The binder covers a patch of a Cyanovirin-N domain-containing protein from Monilinia vaccinii-corymbosi where a short helical turn, some strand residues and the neighbouring loops come together. Proline, threonine, phenylalanine and leucine side chains offer nonpolar surface, with a glutamate and an arginine alongside. The structures and binding effects described here are model predictions, and experiments might show something different.

Target sequence, which may be one domain of the protein: MAKLSFSVLIISLLASVANAQQPTQGAVLGFLDNSICNIPTAFLNNDPGSVDYGKLTVECPPNSGVLRTIWLDKCISVSANGHLQWDAKNPGFLRKCSGCRLVRNRVVECSCSKGFTSIALSDGILFDKDSGNLLCPGGLLTSRS

Starting binder: DDEVELKFDLTKEEVTEDEYLDFEQEVMRLLLNAKSARQAESLGRQIERVRNPRLREEGKGLFRRVLRAQVGAGRTDLADYVEEVMA

Folding the sequences together gives this model.
């Protein structure tokens, strides 16, 4: 059992644009929390020659031996301004960017059409406890812990 | 040909948090990209030679868990080696 002594754990949707109802206990937003996933094990395959190019792998829960995966190229696009953005409708950033890497196991950083840009993985990827899957709904998550 | 190189200084006795993260990421990279049991075995031997005791023990644990996960996901070419490691 994790003992939490951190900042804000209150979910507040009142001032934000939520695409859904209040989060439920069955879903965990912001999967890069040591109580949810083993953050040091987070790995992005960034080898263009690999069949796993763009695959993010991480052990969730920590020390479980269970590897969860998600294809970032199906979650992220490059905006008209050259910024990485969450996008479930028309994703695809790897063909438009180079040198992508996972920084501090939490942030993907790439060189795209307008220079360096980055995207924080916990802002758009959740761990769905009901399915055991990592999911990217296509926008910024509305609550975090 | 079936040897891999853990791109981490095995002789480091003290590590920063960033170096710890680099170590775990490198172990994951080599395990997830291992093409044979011999490559996985090569990595396992290098982890055993890590001087820092926390990294060595955490690396061994991660190695075993991920290796077992790969067999469970269909990497049957690793199955005999997993049985040996878990024995």
């Amino acid at each position: 059992m994790a003992k939490l002594s951190f900042s804000v754990l209150i979910i507040s949707l009142l001032a934000s644009v939520a695409n859904a109802q209040q989060p439920t206990q069955g879903a965990v937003l912001g999967f890069l929390d040591n109580s949810i996933c083993n953050i040091p094990t987070a790995f992005l395959n960034n080898d263009p020659g690999s069949v796993d190019y763009g695959k993010l792998t991480v052990e969730c829960p920590p020390n479980s031996g269970v590897l969860r995966t998600i294809w970032l190229d199906k979650c992220i696009s490059v905006s008209a301004n050259g910024h990485l953005q969450w996008d479930a409708k028309n994703p695809g950033f790897l063909r438009k960017c180079s040198g992508c890497r996972l920084v501090r196991n939490r942030v993907v950083e790439c060189s795209c059409s307008k220079g360096f840009t980055s995207i924080a993985l916990s802002d758009g990827i959740l761990f769905d406890k009901d399915s055991g899957n990592l999911l990217c709904p296509g926008g910024l998550l509305t609550s975090r812990s | 040909d079936d040897e891999v190189e853990l791109k981490f200084d095995l002789t480091k006795e003290e590590v920063t948090e960033d170096e710890y993260l680099d170590f775990e990421q490198e172990v994951m990279r080599l395990l997830l990209n291992a093409k044979s049991a011999r490559q996985a075995e090569s990595l396992g031997r290098q982890i055993e030679r890590v001087r820092n005791p926390r990294l060595r023990e955490e690396g061994k644990g991660l190695f075993r868990r991920v290796l077992r996960a790969q067999v469970g996901a269909g990497r049957t070419d690793l199955a005999d080696y997993v049985e040996e490691v878990m024995a």

The binder meets this patch with its first and third helices. On helix 1, D18 forms a salt bridge with target R104, while Y20, L21 and E24 gather around target P40. Further along, M28 lies against the target's T41 and F43, R29 against its F43, and L32 against its F43 and T57. On helix 3, L62 rests on target T41, and V66 and A69 on target L67. Binder R65 pairs with the target's E59, hydrogen-bonds to its N63 and leans on its G65.

Each candidate is built on, and compared with, the best design so far, which we call the template.

## Candidate 1: A73Q

With A73Q, predicted affinity increases. The alanine, on helix 3, has no persistent contact with the target, whereas the longer glutamine just grazes target L67. That extra reach may extend the covered surface a little, though so light a touch is an incomplete explanation. Q73 goes into the template.

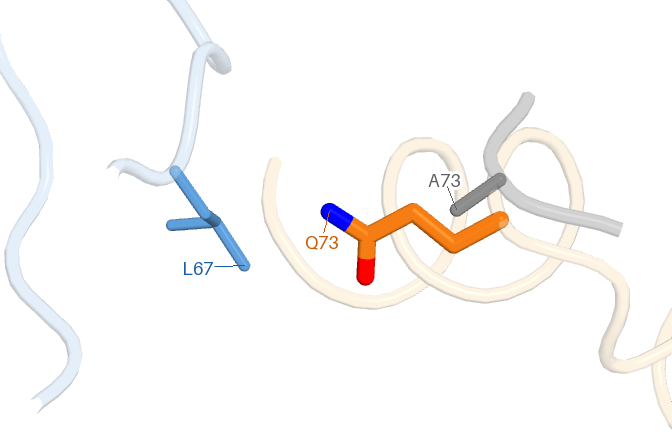
A73Q beside target L67, with the old side chain in gray, the new one in orange and the target's residues in blue. These views use one predicted model apiece and draw its polar contacts as dashes; the text goes by what most predictions agree on, which may be fewer bonds.

## Candidate 2: L62A

L62A makes the modelled interaction much weaker. In the template this helix 3 leucine sits against target T41; with alanine, the binder can no longer be placed reliably. A methyl group probably leaves empty the space that leucine fills beside the threonine, so we keep L62.

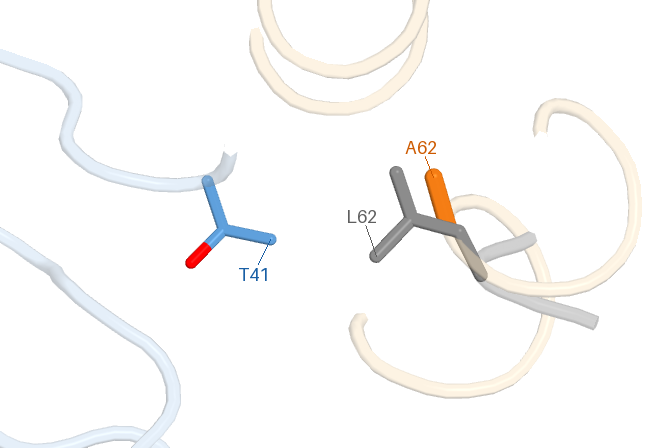
L62A laid onto the template's pose, with target T41.

## Candidate 3: Y20H

Y20H leaves predicted affinity about where it was. The helix 1 tyrosine lies on target P40, as aromatic rings often do with proline, and the smaller histidine does not maintain that contact. It seems dispensable, perhaps because binder L21 and E24 also cover the proline. With nothing gained, the template retains Y20.

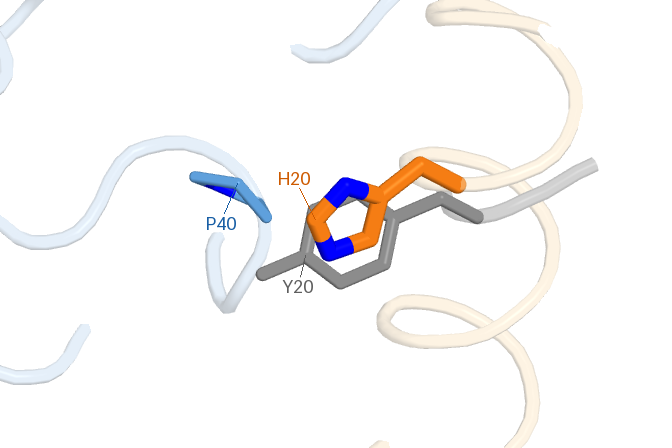
Y20H near target P40.

## Candidate 4: L32F

Predicted affinity falls sharply with L32F. The leucine on helix 1 fits against the target's F43 and T57, and the phenylalanine variant has no dependable docking arrangement. Both side chains are hydrophobic, so the likely problem is shape, with a broad, rigid ring unable to sit where the branched leucine does. L32 stays.

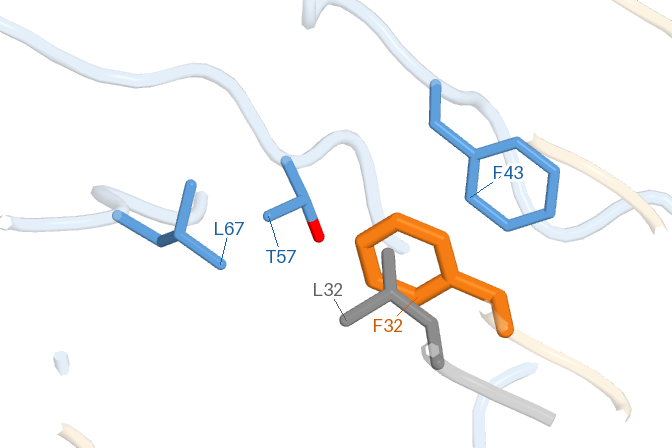
L32F with target F43, T57 and L67.

## Candidate 5: R65K/A69E

The pair R65K/A69E is predicted to impair binding severely. In the template, binder R65 makes the salt bridge to target E59 and the hydrogen bond to target N63, and A69 lies against target L67. The variant's position on the target is uncertain. Lysine keeps the charge but lacks arginine's flat, hydrogen-bonding guanidinium, while glutamate brings a charge to a nonpolar contact. Either could be responsible, and neither is carried forward.

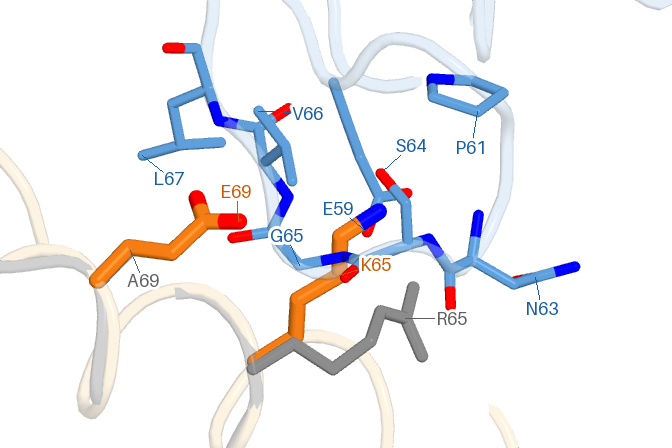
R65K/A69E laid onto the template's pose, with target E59, L67 and nearby residues including N63 and G65.

## Candidate 6: A40L/K60E

A40L/K60E is superior by the score. Neither binder position, 40 on helix 2 or 60 on helix 3, holds a contact with the target before or after. The interface shifts elsewhere: binder A69 moves from target L67 to target G65, and binder R65 gives up its contact with that glycine and its hydrogen bond to target N63.

An indirect effect on how the helices sit is plausible, but these contacts do not explain the gain, and we cannot assign it to either substitution. Both enter the template.

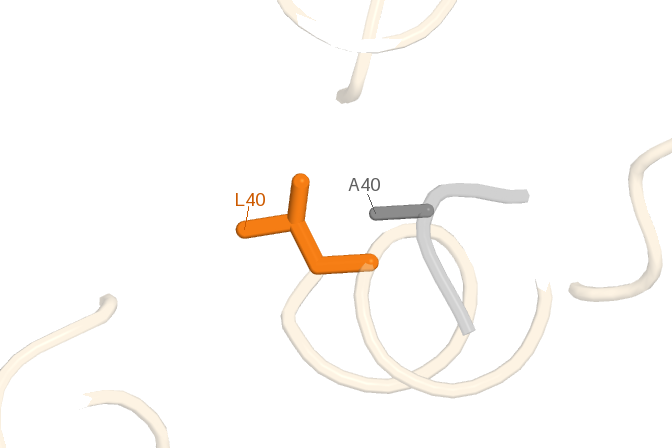
A40L on the binder, with no target residue close enough to be drawn.

## Candidate 7: E17R

E17R brings a large decrease in predicted affinity. The helix 1 glutamate has no lasting target contact, yet with arginine the model cannot settle on a binding mode. Position 17 adjoins binder D18, the partner of target R104, so reversing its charge may repel that arginine or compete for the aspartate. The template keeps E17.

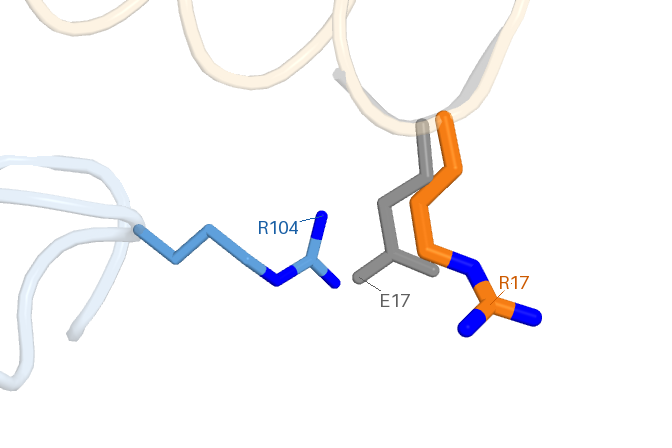
E17R laid onto the template's pose, with target R104.

## Candidate 8: L62M

L62M is far inferior by the score. The leucine's contact with target T41 gives way to a complex with no trustworthy geometry. Methionine is hydrophobic and of similar volume, but unbranched and more flexible. Taken with the alanine result, this suggests that the site depends on leucine's particular shape, and L62 remains.

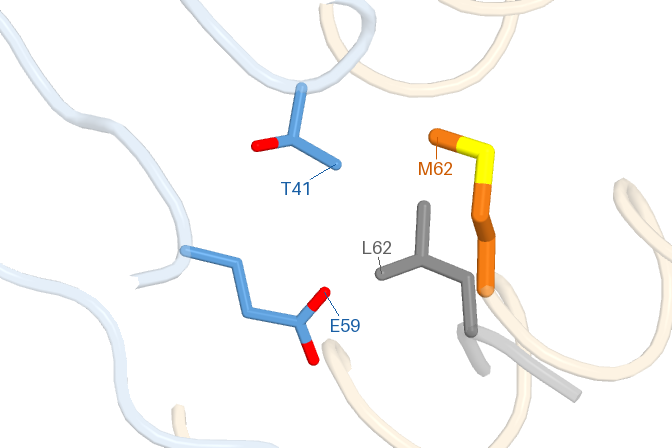
L62M with target T41 and E59.

## Candidate 9: Q25N

The modelled interaction gets far weaker with Q25N. In the current template, this helix 1 glutamine hydrogen-bonds to the target backbone at P40 and A42. Asparagine offers the same amide on a chain one methylene shorter, and the variant does not dock convincingly. The amide presumably falls short of its partners, so Q25 is retained.

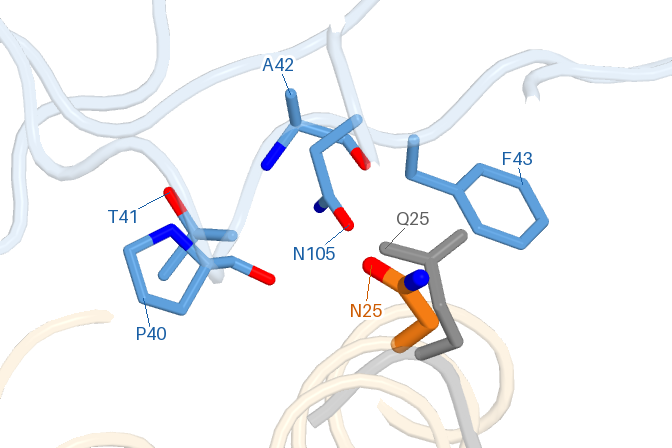
Q25N laid onto the template's pose, with target P40, T41, A42, F43 and N105.

## Candidate 10: R29F

R29F is predicted to impair binding greatly. The arginine, on helix 1, lies against target F43, where its aliphatic stem and cationic tip both suit an aromatic ring. Phenylalanine could stack there in principle, but no reliable complex emerges. The contact may need arginine's flexibility or charge, and the template is unchanged.

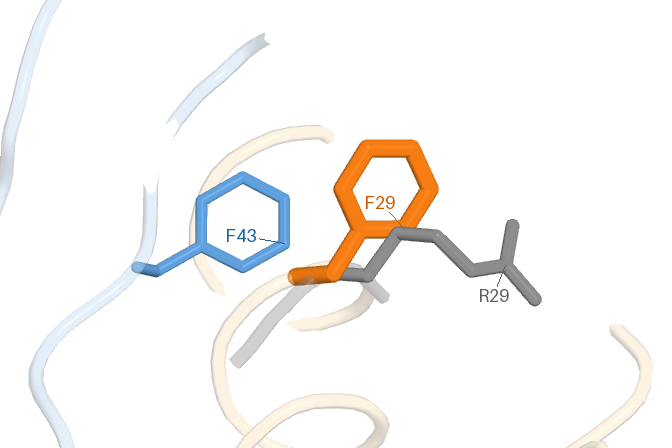
R29F laid onto the template's pose, with target F43.

## Candidate 11: R29I

With R29I, predicted affinity falls steeply. Isoleucine replaces the arginine on target F43 with a short, beta-branched side chain, and the binder's placement becomes uncertain. As with phenylalanine, hydrophobicity alone appears unable to stand in for a long, positively charged residue. We keep R29.

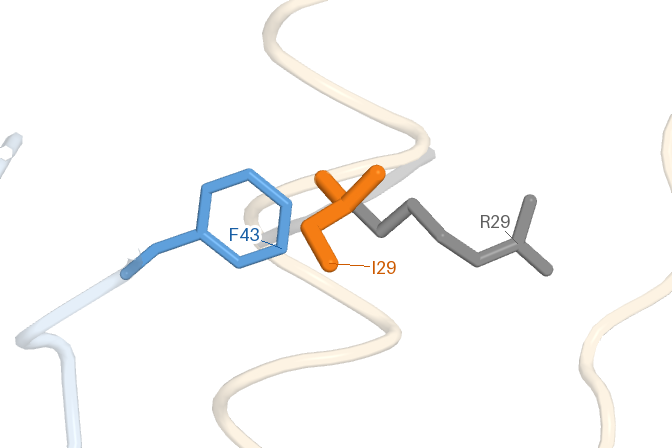
R29I laid onto the template's pose, with target F43.

## Candidate 12: R29W

R29W makes the modelled interaction much weaker. Tryptophan offers target F43 a broad surface and has a hydrogen-bond donor, but it too leaves the docking unresolved. The replacements tried here differ widely in size, and all lack arginine's charge and long flexible chain. Those are the likeliest requirements, though we cannot tell which matters more. R29 stays in place.

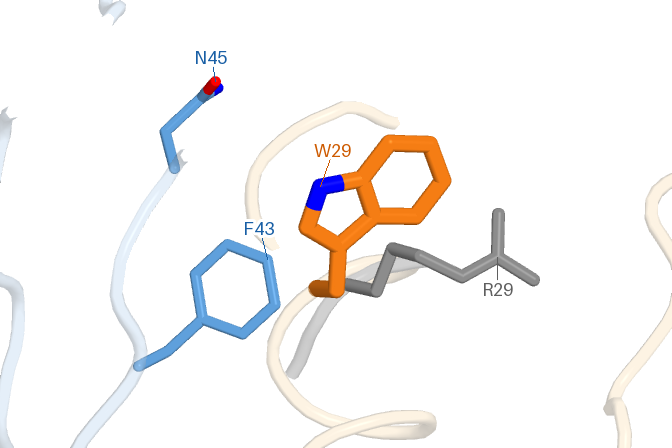
R29W laid onto the template's pose, with target F43 and N45.

## Candidate 13: Q25F

Predicted affinity decreases markedly with Q25F. A phenyl ring cannot make the glutamine's hydrogen bonds to the backbone of target P40 and A42, and no well-defined bound position is found. Asparagine has the chemistry without the length, and phenylalanine has bulk without the chemistry, so the position appears to need a polar group at the right distance. The template keeps Q25.

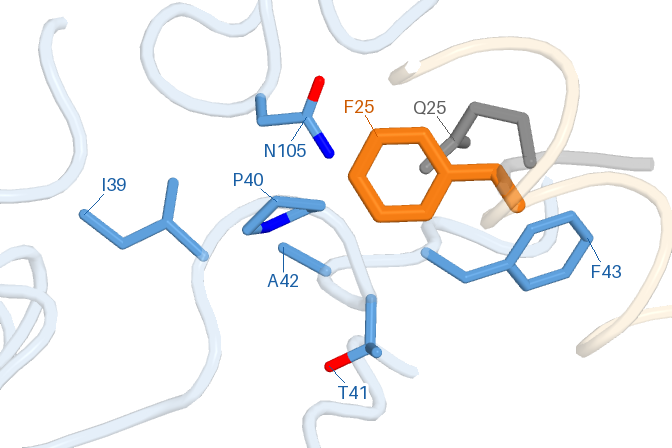
Q25F laid onto the template's pose, with target residues I39 to F43 and N105.

## Candidate 14: L32H/V66Y

L32H/V66Y is inferior by the score, and by a wide margin. In the template, binder L32 meets the target's F43 and T57, and binder V66, on helix 3, meets its G65 and L67. With rings at both positions, the model loses confidence in the complex. Histidine may fit poorly, as phenylalanine seems to at position 32, or tyrosine may crowd the target loop. The effects cannot be separated, and both substitutions are dropped.

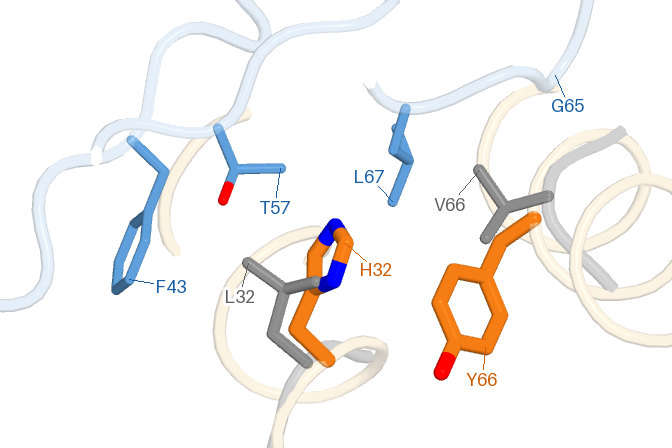
L32H/V66Y laid onto the template's pose, with target F43, T57, G65 and L67.

## Candidate 15: E24M

Predicted affinity rises with E24M. Glutamate and methionine both lie against target P40 from helix 1, but methionine gives the proline ring a nonpolar partner without bringing a carboxylate to the interface. Next door, binder Q25 gains a hydrogen bond to target N105. Either effect could contribute, and M24 joins the template.

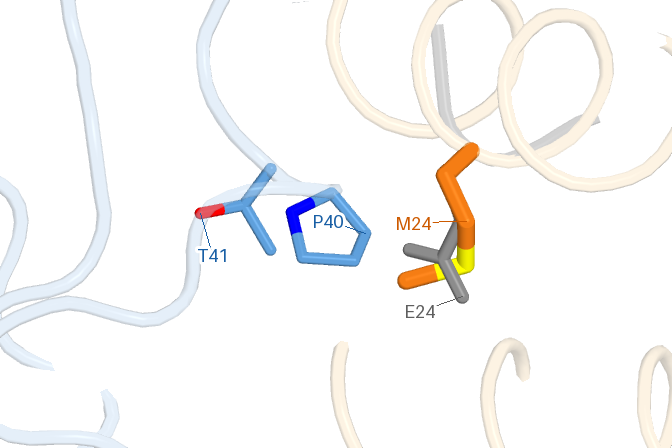
E24M with target P40 and T41.

## Candidate 16: A79R

A79R makes no appreciable difference to predicted affinity. The position lies on helix 4, and neither alanine nor arginine holds a contact with the target. The added length and charge are probably accommodated away from the interface. We stay with A79.

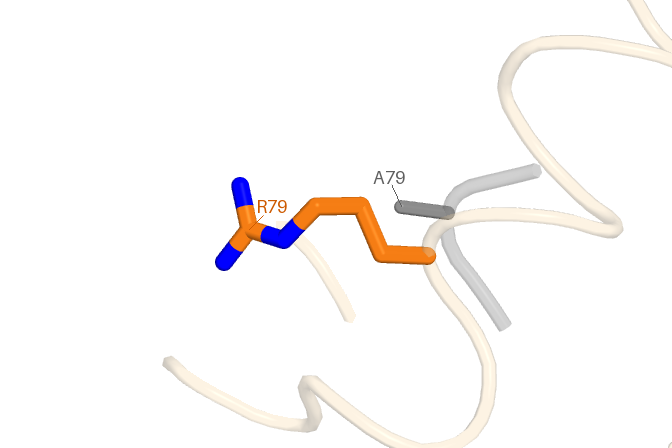
A79R, with no target residue near enough to be drawn.

## Candidate 17: E26D/S42R

E26D/S42R is roughly level with the template by the score. One substitution shortens an acid on helix 1 and the other adds a positive charge on helix 2, and neither position engages the target in either form. Although binder residue 26 directly follows Q25, it presumably points away from the contact face. The pair is not adopted.

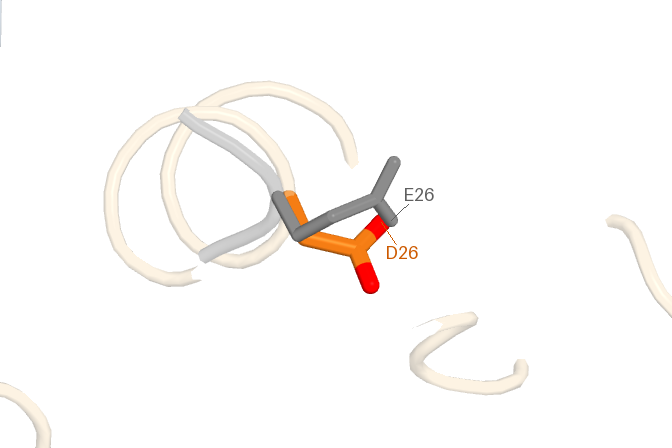
E26D on the binder, with no target residue within drawing range.

## Candidate 18: K12L

With K12L, the modelled interaction is essentially unchanged. This binder loop residue has no sustained target contact as lysine or as leucine, so exchanging its charge for a hydrophobic group probably offers the target nothing. K12 is kept.

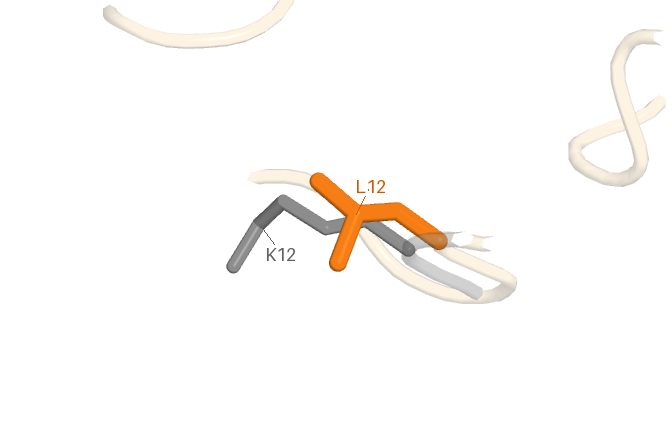
K12L, with no target residue close enough to appear.

## What the target wants

The best design is candidate 15, which carries E24M/A40L/K60E/A73Q. Its predicted affinity is far higher than that of the starting binder, and its interface is modelled with confidence.

Final binder: DDEVELKFDLTKEEVTEDEYLDFMQEVMRLLLNAKSARQLESLGRQIERVRNPRLREEGEGLFRRVLRAQVGQGRTDLADYVEEVMA

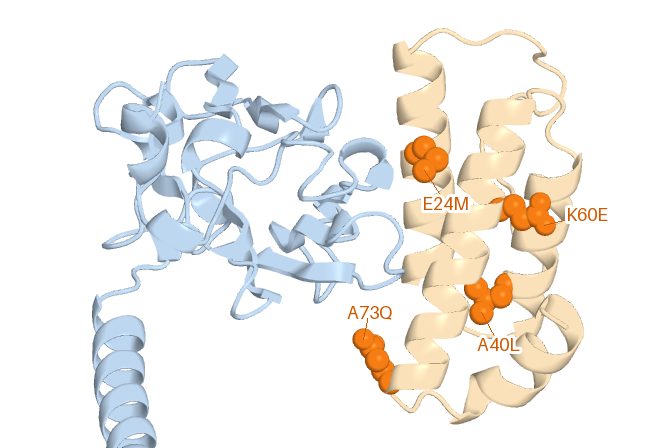
The whole final complex, with the target in pale blue, the binder in pale orange and the side chains that differ from the start as orange spheres.

The predictions favor a closely fitted, largely nonpolar face over the target's P40, T41, F43 and L67. On the binder, that means leucine at 62 against target T41, leucine at 32 against target F43 and T57, and methionine over glutamate at 24 against target P40. Binder L21 and M28 fill out this face, though neither was varied, while the ring at 20 can be tyrosine or histidine. Binder V66 and A69 sit by target G65, and keeping them compact is the cautious choice, since they were changed only in pairs with other residues.

Among the polar positions, the predictions favor long side chains: glutamine at 25, which reaches the target backbone or, in the final model, target N105, and arginine at 29 on target F43. The salt bridges from binder D18 to target R104 and from binder R65 to target E59 persist from start to finish, although neither was tested alone. Glutamine at 73, near target L67, is also favored, as is the A40L/K60E pair, for reasons the contacts leave open.

What the predictions argue against is shortening or unbranching L62, putting a ring at 32, shortening Q25 or making it nonpolar, trading R29 for a hydrophobic residue, and placing a positive charge at 17, near target R104.